# Shaping a nanobody against adenylyl-sulfate kinase

A strand-borne tryptophan marks this site on adenylyl-sulfate kinase, the target, alongside an acidic loop and a helical surface that mixes hydrophobic residues with glutamates. All structures and binding outcomes here are computed predictions, not measurements.

Target: MKGATIWFTGLPCSGKTTVADKVYNILKERGYKVERLDGDIIRKSPISKDLGFSKEDRRKNLERVAFIAKLLSRNDVIVLATFVSPYNEIRRDIKEIIGPDRFHLVWTRCPVEVCIERDVKGMYKKALAGEIQNFTGIDDPFEEPTDPAADLILDTDKEDIDESVEKVLAYMKRRGLIE

Starting nanobody: QVQLQESGGGLVQAGGSLRLSCAASGSTLRSYIVGWYRQAPGKEREFVAGIVGSVLTKYADSVKGRFTISRDNAKNTVYLQMNSLKPEDTAVYYCAVARLNYSRLISFDEKGMDYWGQGTQVTVSS

Structure prediction before any mutation:
Amino acid sequence: MKGATIWFTGLPCSGKTTVADKVYNILKERGYKVERLDGDIIRKSPISKDLGFSKEDRRKNLERVAFIAKLLSRNDVIVLATFVSPYNEIRRDIKEIIGPDRFHLVWTRCPVEVCIERDVKGMYKKALAGEIQNFTGIDDPFEEPTDPAADLILDTDKEDIDESVEKVLAYMKRRGLIE
Amino acid sequence: QVQLQESGGGLVQAGGSLRLSCAASGSTLRSYIVGWYRQAPGKEREFVAGIVGSVLTKYADSVKGRFTISRDNAKNTVYLQMNSLKPEDTAVYYCAVARLNYSRLISFDEKGMDYWGQGTQVTVSS
Repeated sequence: MKGATIWFTGLPCSGKTTVADKVYNILKERGYKVERLDGDIIRKSPISKDLGFSKEDRRKNLERVAFIAKLLSRNDVIVLATFVSPYNEIRRDIKEIIGPDRFHLVWTRCPVEVCIERDVKGMYKKALAGEIQNFTGIDDPFEEPTDPAADLILDTDKEDIDESVEKVLAYMKRRGLIE
Repeated sequence: QVQLQESGGGLVQAGGSLRLSCAASGSTLRSYIVGWYRQAPGKEREFVAGIVGSVLTKYADSVKGRFTISRDNAKNTVYLQMNSLKPEDTAVYYCAVARLNYSRLISFDEKGMDYWGQGTQVTVSS
């Protein structure tokens, strides 16, 4: 009965969307109020279609999304947010916006070389060629979640999708977010 | 600690081909980016080609379409296939590696490379 935000952080192609979509479907079938906030979808919406990919614009995007997640969460919606969100400073700001008691950080931990091999859309290739700038994993770093630390780590290079999904559901049960 | 040994250099006529190898010991190359560099007499060392993971490659403009970088993780070796060689390709060729992790930028700037091979001479006669 409590709203909360489960915020997935990780490299592009680390499994954030795949895990979150499956968790979303399971929770929706069980009758929970759930919403997905996805980076690609938000970027194409009126919320953030005016933003580019500079460090400043990426921060603005995440602040806007965090505010939406805050409103949803305080109204008893479970929010599943999938954003690279690569810096500890930004994650701290997101946590403060949403509310520390309603914010849960999940790190889809995956070595960059595995993410590159998973890149069916060729985004890492375009970034290495300079066709995309500020791409996390190539010309922009990903900071390990340390402050705030991740509440749950999913080693998506060592686990199959069903195992990762079960870990998220088990975490949410332990925190009283679901039954 | 990674040790790198280049091989496959030699003398070749213009228009010919050579295949360079960079064999690694001491650690698997799976966790490293691998670059090829070259230094002609009297010139600064320059980037030639690089590979990240198994599939992601980058080439200097001067060699695009003529050189192909590849790797064989089972042999812990990276190759540089050099076709349509020109006299200006004459140089000592070096392989170098840098550790992959998500907190480091992926760059083939030579100052960022962790380990270097000893080099192999390629001479292209006209």

Numbering runs sequentially along each chain, without an antibody scheme. Every mutation is in the nanobody, and each mutant is made from and compared with the working design, the best so far.

## R30V and L56I

Arg30 in CDR1 grazes target Glu113, while Leu56 in CDR2 rests against target Ile116, Tyr124, Lys125 and Leu128. Do R30V and L56I weaken or strengthen binding?

They greatly weaken predicted binding and are dropped. No reliable pose emerges to show which is responsible.

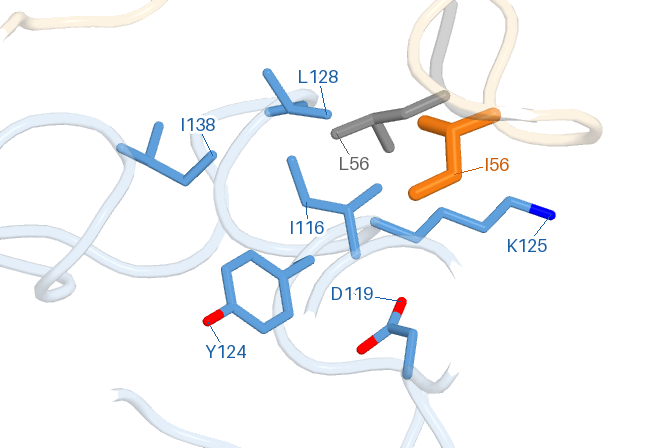
L56I, with the old side chain gray, the new one orange, and target residues including Ile116, Tyr124 and Leu128 blue. Here and below, any dashes link polar atoms that lie close in one sampled model; the text counts only contacts that most of the models share.

## Y102W and I106S

In CDR3, Tyr102 lies against target Leu11, Trp107, Phe142 and Glu144, hydrogen-bonding to the last two. Ile106 touches target Gly137 and Ile138, pairing backbones with the latter. How is binding affected by Y102W with I106S?

It is predicted to be severely impaired, with no dependable pose, so neither stays. Extra bulk at 102 or lost hydrophobic surface at 106 could be the cause.

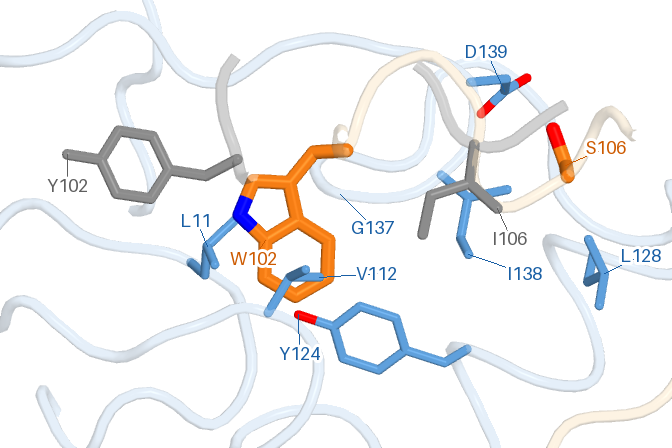
Y102W and I106S laid onto the earlier pose, near target Leu11, Val112 and Ile138.

## L105P

Leu105 in CDR3 lies along the target loop at Asp139, Asp140 and Pro141. Should L105P go forward into affinity maturation?

Not on this result: it seems to undermine predicted binding badly. The nanobody cannot be placed with confidence, so contacts offer no explanation.

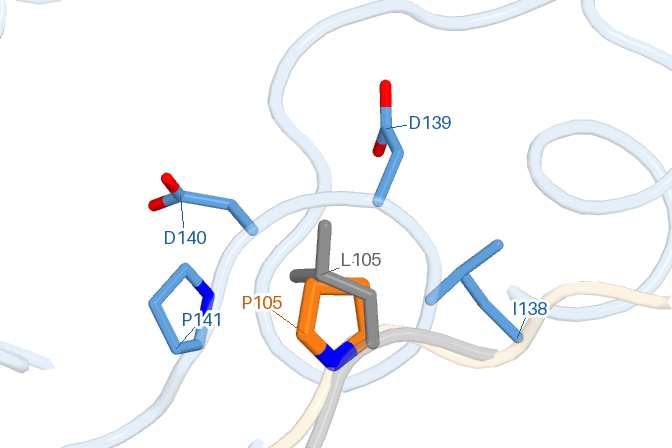
L105P beside target residues Ile138 to Pro141.

## L56Y

Leu56 still touches target Ile116, Tyr124, Lys125 and Leu128. Does the L56Y mutant show enhanced affinity?

Yes, predicted affinity rises, and this becomes the working design. Tyr56 meets target Leu128 and Ala129 and hydrogen-bonds to the Leu128 backbone. Nearby, Val52, Ser54 and Val55 gain contacts with target Leu128, Glu117 and Ile116, respectively. A better-seated CDR2 may outweigh the packing lost between Tyr102 and target Trp107, and between Leu105 and target Pro141.

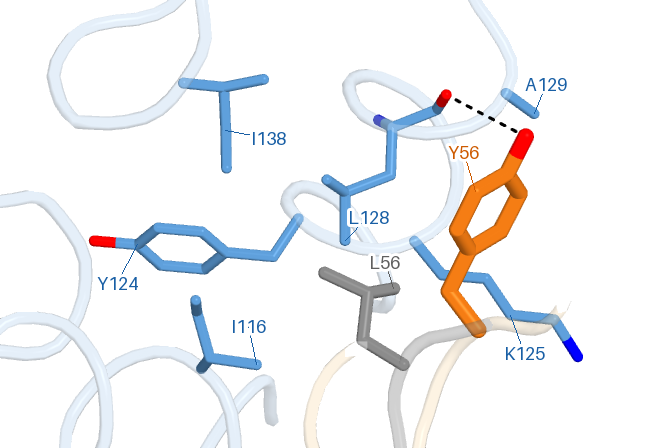
L56Y near target Ile116, Leu128 and Ala129.

## S31R and L105P

Ser31 in CDR1 hydrogen-bonds to target Glu113, and Leu105 touches target Asp139 and Asp140. How does a mutant with S31R and L105P fare?

It fares better in the prediction, and both mutations are kept. Arg31 only brushes target Glu113, as Pro105 does Ile138 and Asp139, but Tyr102 gains packing against target Val112, and Ile106 against target Leu128. Arginine's charge may suit this acidic surface, though neither mutation is isolated here. Since L105P did badly earlier, its effect probably depends on the surrounding sequence.

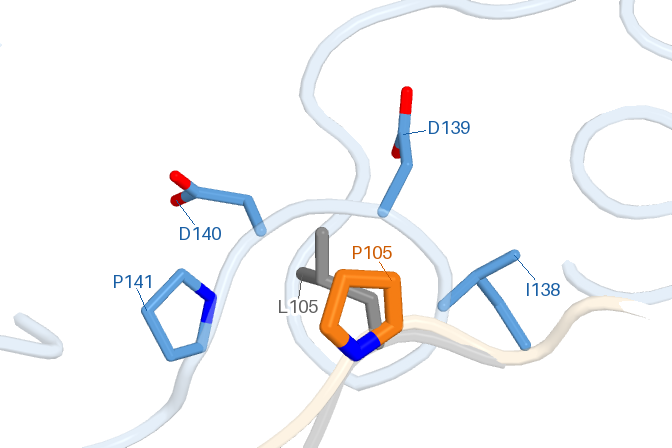
L105P alongside target Ile138, Asp139, Asp140 and Pro141.

## V52I and Y56G

Val52 in CDR2 touches target Leu128, while Tyr56 hydrogen-bonds to that residue and lies against it and Ala129. Do V52I and Y56G weaken or strengthen binding?

They weaken modelled binding sharply and are discarded. Ile52 still reaches target Leu128, but Gly56 hardly does. Val55 loses target Ile116 and Ile106 loses target Leu128, suggesting that nothing here compensates for the missing ring.

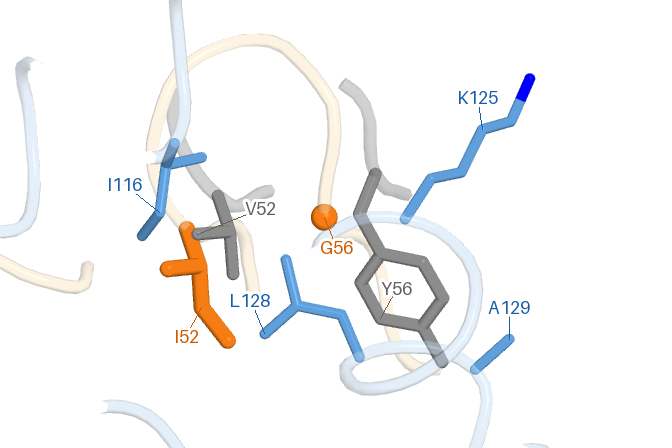
V52I and Y56G near target Ile116, Leu128 and Ala129.

## S54T, Y56G and S103G

Ser54 in CDR2 hydrogen-bonds to target Glu117, Tyr56 holds target Leu128 and Ala129, and Ser103 in CDR3 skims target Pro141 and Phe142. What is the binding outcome of S54T, Y56G and S103G together?

Predicted binding improves, and all three enter the working design. The pose shifts: Gly103 takes over from Tyr102 the backbone hydrogen bond with target Phe142. Tyr102 leaves target Val112 and both touches and hydrogen-bonds to target Trp107. Thr54 keeps a hydrogen bond to target Glu117, which Val55 now also contacts. This rearrangement may compensate for how little Gly56 touches.

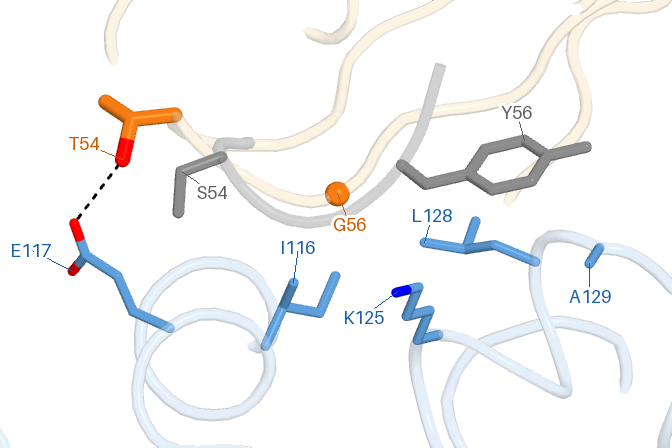
S54T and Y56G near target Ile116, Glu117 and Leu128.

## R30L

Arg30 has only glancing contact with target Glu113. Should R30L go into affinity maturation?

It is optional: predicted binding seems about the same, and the working design keeps arginine. Leucine is just as marginal a neighbour of target Glu113, so this position probably contributes little.

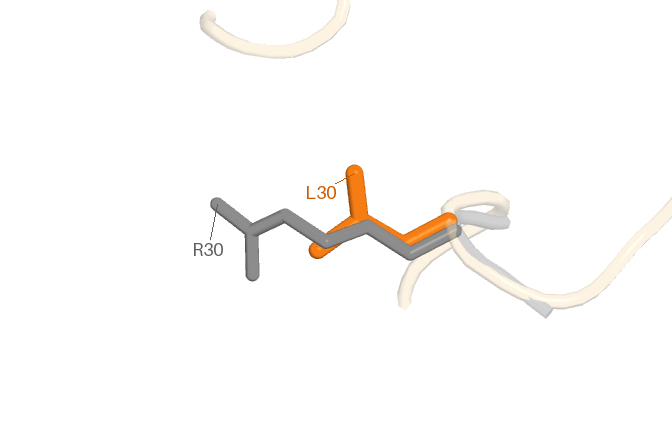
R30L, with no target residue close enough to be drawn.

## L100S

Leu100 in CDR3 sits against target Val112 and Glu113, both in a helix. Does the L100S mutant show enhanced affinity?

No, computed affinity is greatly diminished, and leucine stays. Ser100 hydrogen-bonds to target Glu113, and other hydrogen bonds appear, but Val55 loses its packing on target Ile116 and Glu117, as does Tyr102 on target Leu11. The new polar contacts apparently cannot replace hydrophobic cover.

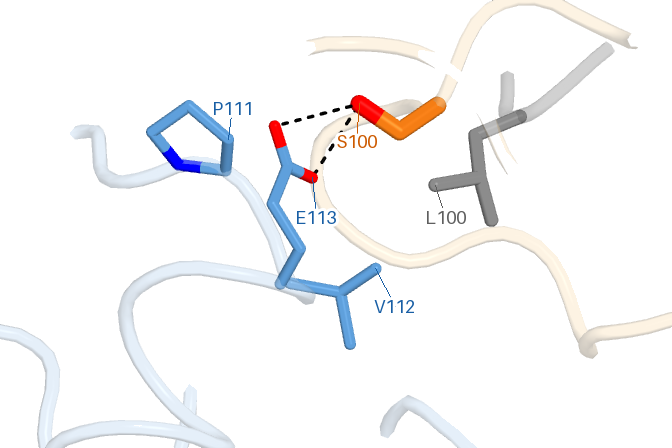
L100S beside target Pro111, Val112 and Glu113.

## R31S, Y102F and I106T

Arg31 brushes target Glu113. Tyr102 nestles among target Leu11, Trp107, Phe142 and Glu144, hydrogen-bonding to Trp107, while Ile106 touches target Val112 and pairs backbones with Ile138. How does a mutant with R31S, Y102F and I106T fare?

It is predicted to fare far worse and is set aside. Losing the hydroxyl at 102 or adding polarity at 106 might matter, but there is no trustworthy pose to check.

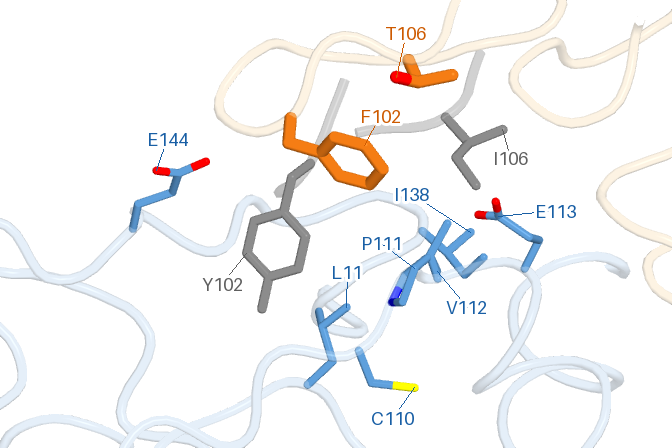
Y102F and I106T laid onto the earlier pose, near target Leu11, Val112 and Ile138.

## G103S

Gly103 makes a backbone-to-backbone hydrogen bond with target Phe142. Does G103S weaken or strengthen binding?

It weakens predicted binding greatly, so glycine remains. Ser103 still bonds to the target's Phe142 backbone, but no longer through its own backbone, and Tyr102 loses its hydrogen bond to target Trp107. A new salt bridge from Arg30 to target Glu117 does not make up the difference. This single reversal shows that glycine matters in the working design, perhaps because its size and flexibility let the two backbones meet.

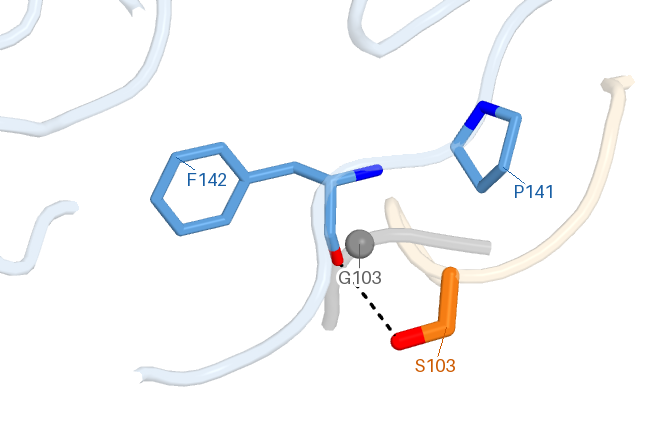
G103S beside target Pro141 and Phe142.

## R31F, G56A and G103T

Arg31 skims target Glu113, Gly56 skims target Ile116 and Leu128, and Gly103 bonds to target Phe142. What happens to binding with R31F, G56A and G103T?

Modelled binding is heavily impaired, no convincing pose forms, and none is kept. Given the serine result, threonine at 103 is a plausible but unproven cause.

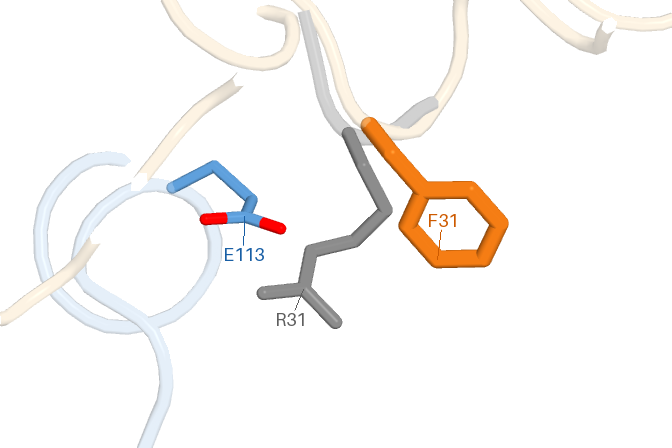
R31F laid onto the earlier pose, near target Glu113.

## G56T, L100S and G103A

Gly56 lies at the fringe of target Ile116 and Leu128, Leu100 covers target Val112 and Glu113, and Gly103 pairs with target Phe142. Should G56T, L100S and G103A go forward?

No, they seem to undermine predicted binding severely, and the pose is uncertain. L100S was already costly alone, and a methyl group at 103 may add to the harm.

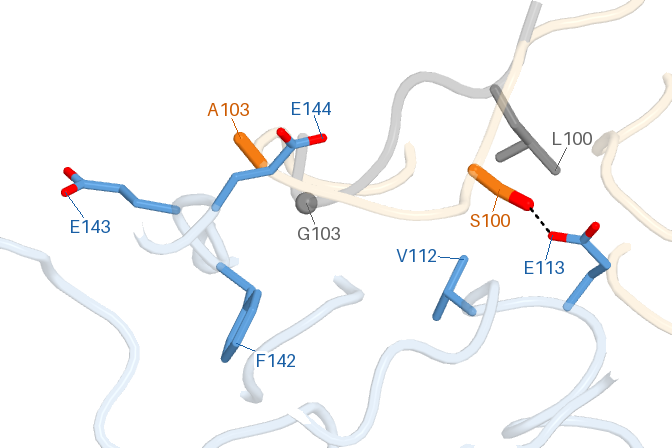
L100S and G103A near target Val112, Glu113 and Phe142.

## R30Y, G56L and G103S

Arg30 scarcely reaches target Glu113, Gly56 grazes target Ile116 and Leu128, and Gly103 bonds to target Phe142. Does a mutant with R30Y, G56L and G103S show enhanced affinity?

No, expected affinity is much diminished, and the working design stands. With no settled pose to inspect, the simplest reading is that the larger side chains at 30 and 56 fail to offset G103S.

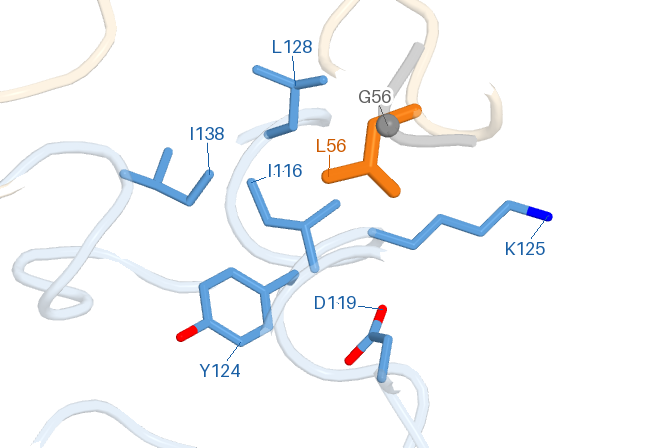
G56L near target Ile116, Tyr124, Lys125 and Leu128.

## Y102F and P105L

Tyr102 hydrogen-bonds to target Trp107 and contacts it along with Leu11, Phe142 and Glu144. Pro105 rests on target Asp139 and Pro141. How does Y102F with P105L fare?

It fares far worse in the prediction and is dropped. Phe102 keeps target Trp107 but trades its other partners for Arg109, Cys110 and Pro111, while Leu105 spans target Asp139 to Pro141. The missing hydroxyl may leave the ring less firmly located.

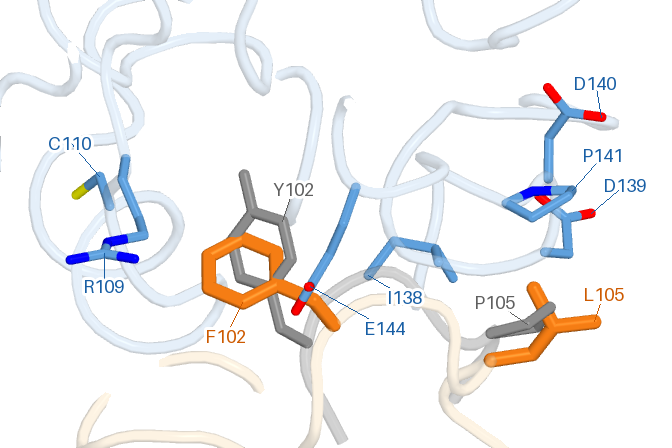
Y102F and P105L near target Arg109, Cys110, Asp139 and Pro141.

## Y102F and P105I

Again Tyr102 starts bonded to target Trp107, with Pro105 against target Asp139 and Pro141. Do Y102F and P105I weaken or strengthen binding?

They weaken predicted binding, though less drastically, and are not kept. Phe102 retains tyrosine's packing partners without the hydrogen bond, and Ile105 spans target Ile138 to Pro141. The loss could reflect that missing bond, a loop no longer stiffened by proline, or both.

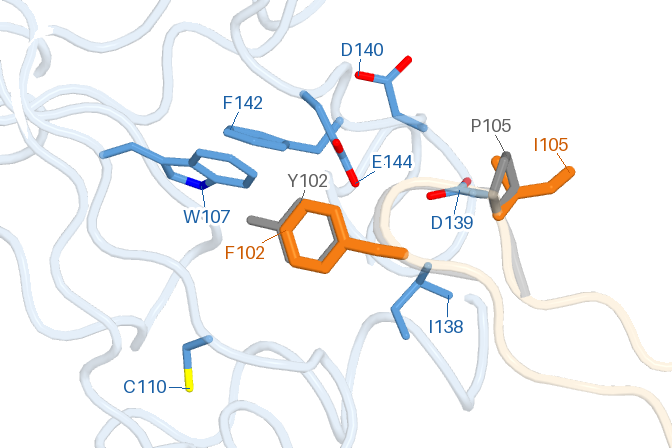
Y102F and P105I near target Trp107, Asp139, Phe142 and Glu144.

## The resulting design and what the target favors

The best design is the one reached with S54T, Y56G and S103G. It differs from the start by S31R, S54T, L56G, S103G and L105P, and is predicted to bind far better, with a confidently modelled interface.

Final nanobody: QVQLQESGGGLVQAGGSLRLSCAASGSTLRRYIVGWYRQAPGKEREFVAGIVGTVGTKYADSVKGRFTISRDNAKNTVYLQMNSLKPEDTAVYYCAVARLNYGRPISFDEKGMDYWGQGTQVTVSS

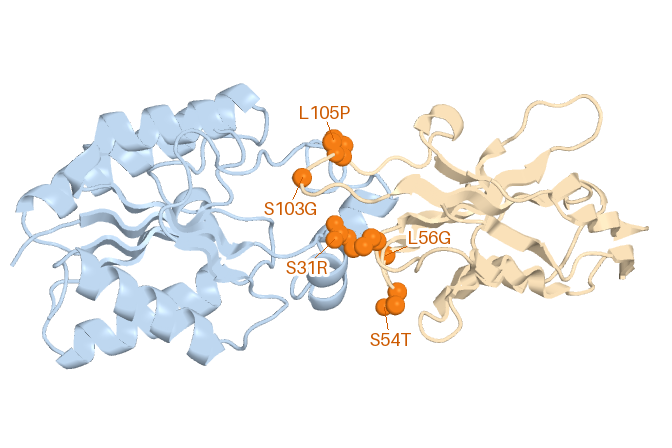
The final complex, with the target pale blue, the nanobody pale orange, and side chains that differ from the start as orange spheres.

The predictions favor a CDR3 that combines hydrophobic packing with backbone hydrogen bonds. Single mutations support leucine at 100, over target Val112 and Glu113, and glycine at 103, against target Phe142. Tyrosine at 102, bonded to target Trp107, and isoleucine at 106, by target Val112 and Ile138, also look preferred, though they are only changed in combinations. Proline at 105 suits the final loop but not the starting one.

In CDR2, the favored design places Val52 and Val55 on target Ile116, with a small hydroxyl side chain at 54 for target Glu117. Position 56 depends on context: tyrosine helps in the starting design, while glycine is accommodated in the shifted pose. The predictions argue against serine at 100, adding a side chain back at 103, and assuming that a new hydrogen bond or salt bridge repays lost packing.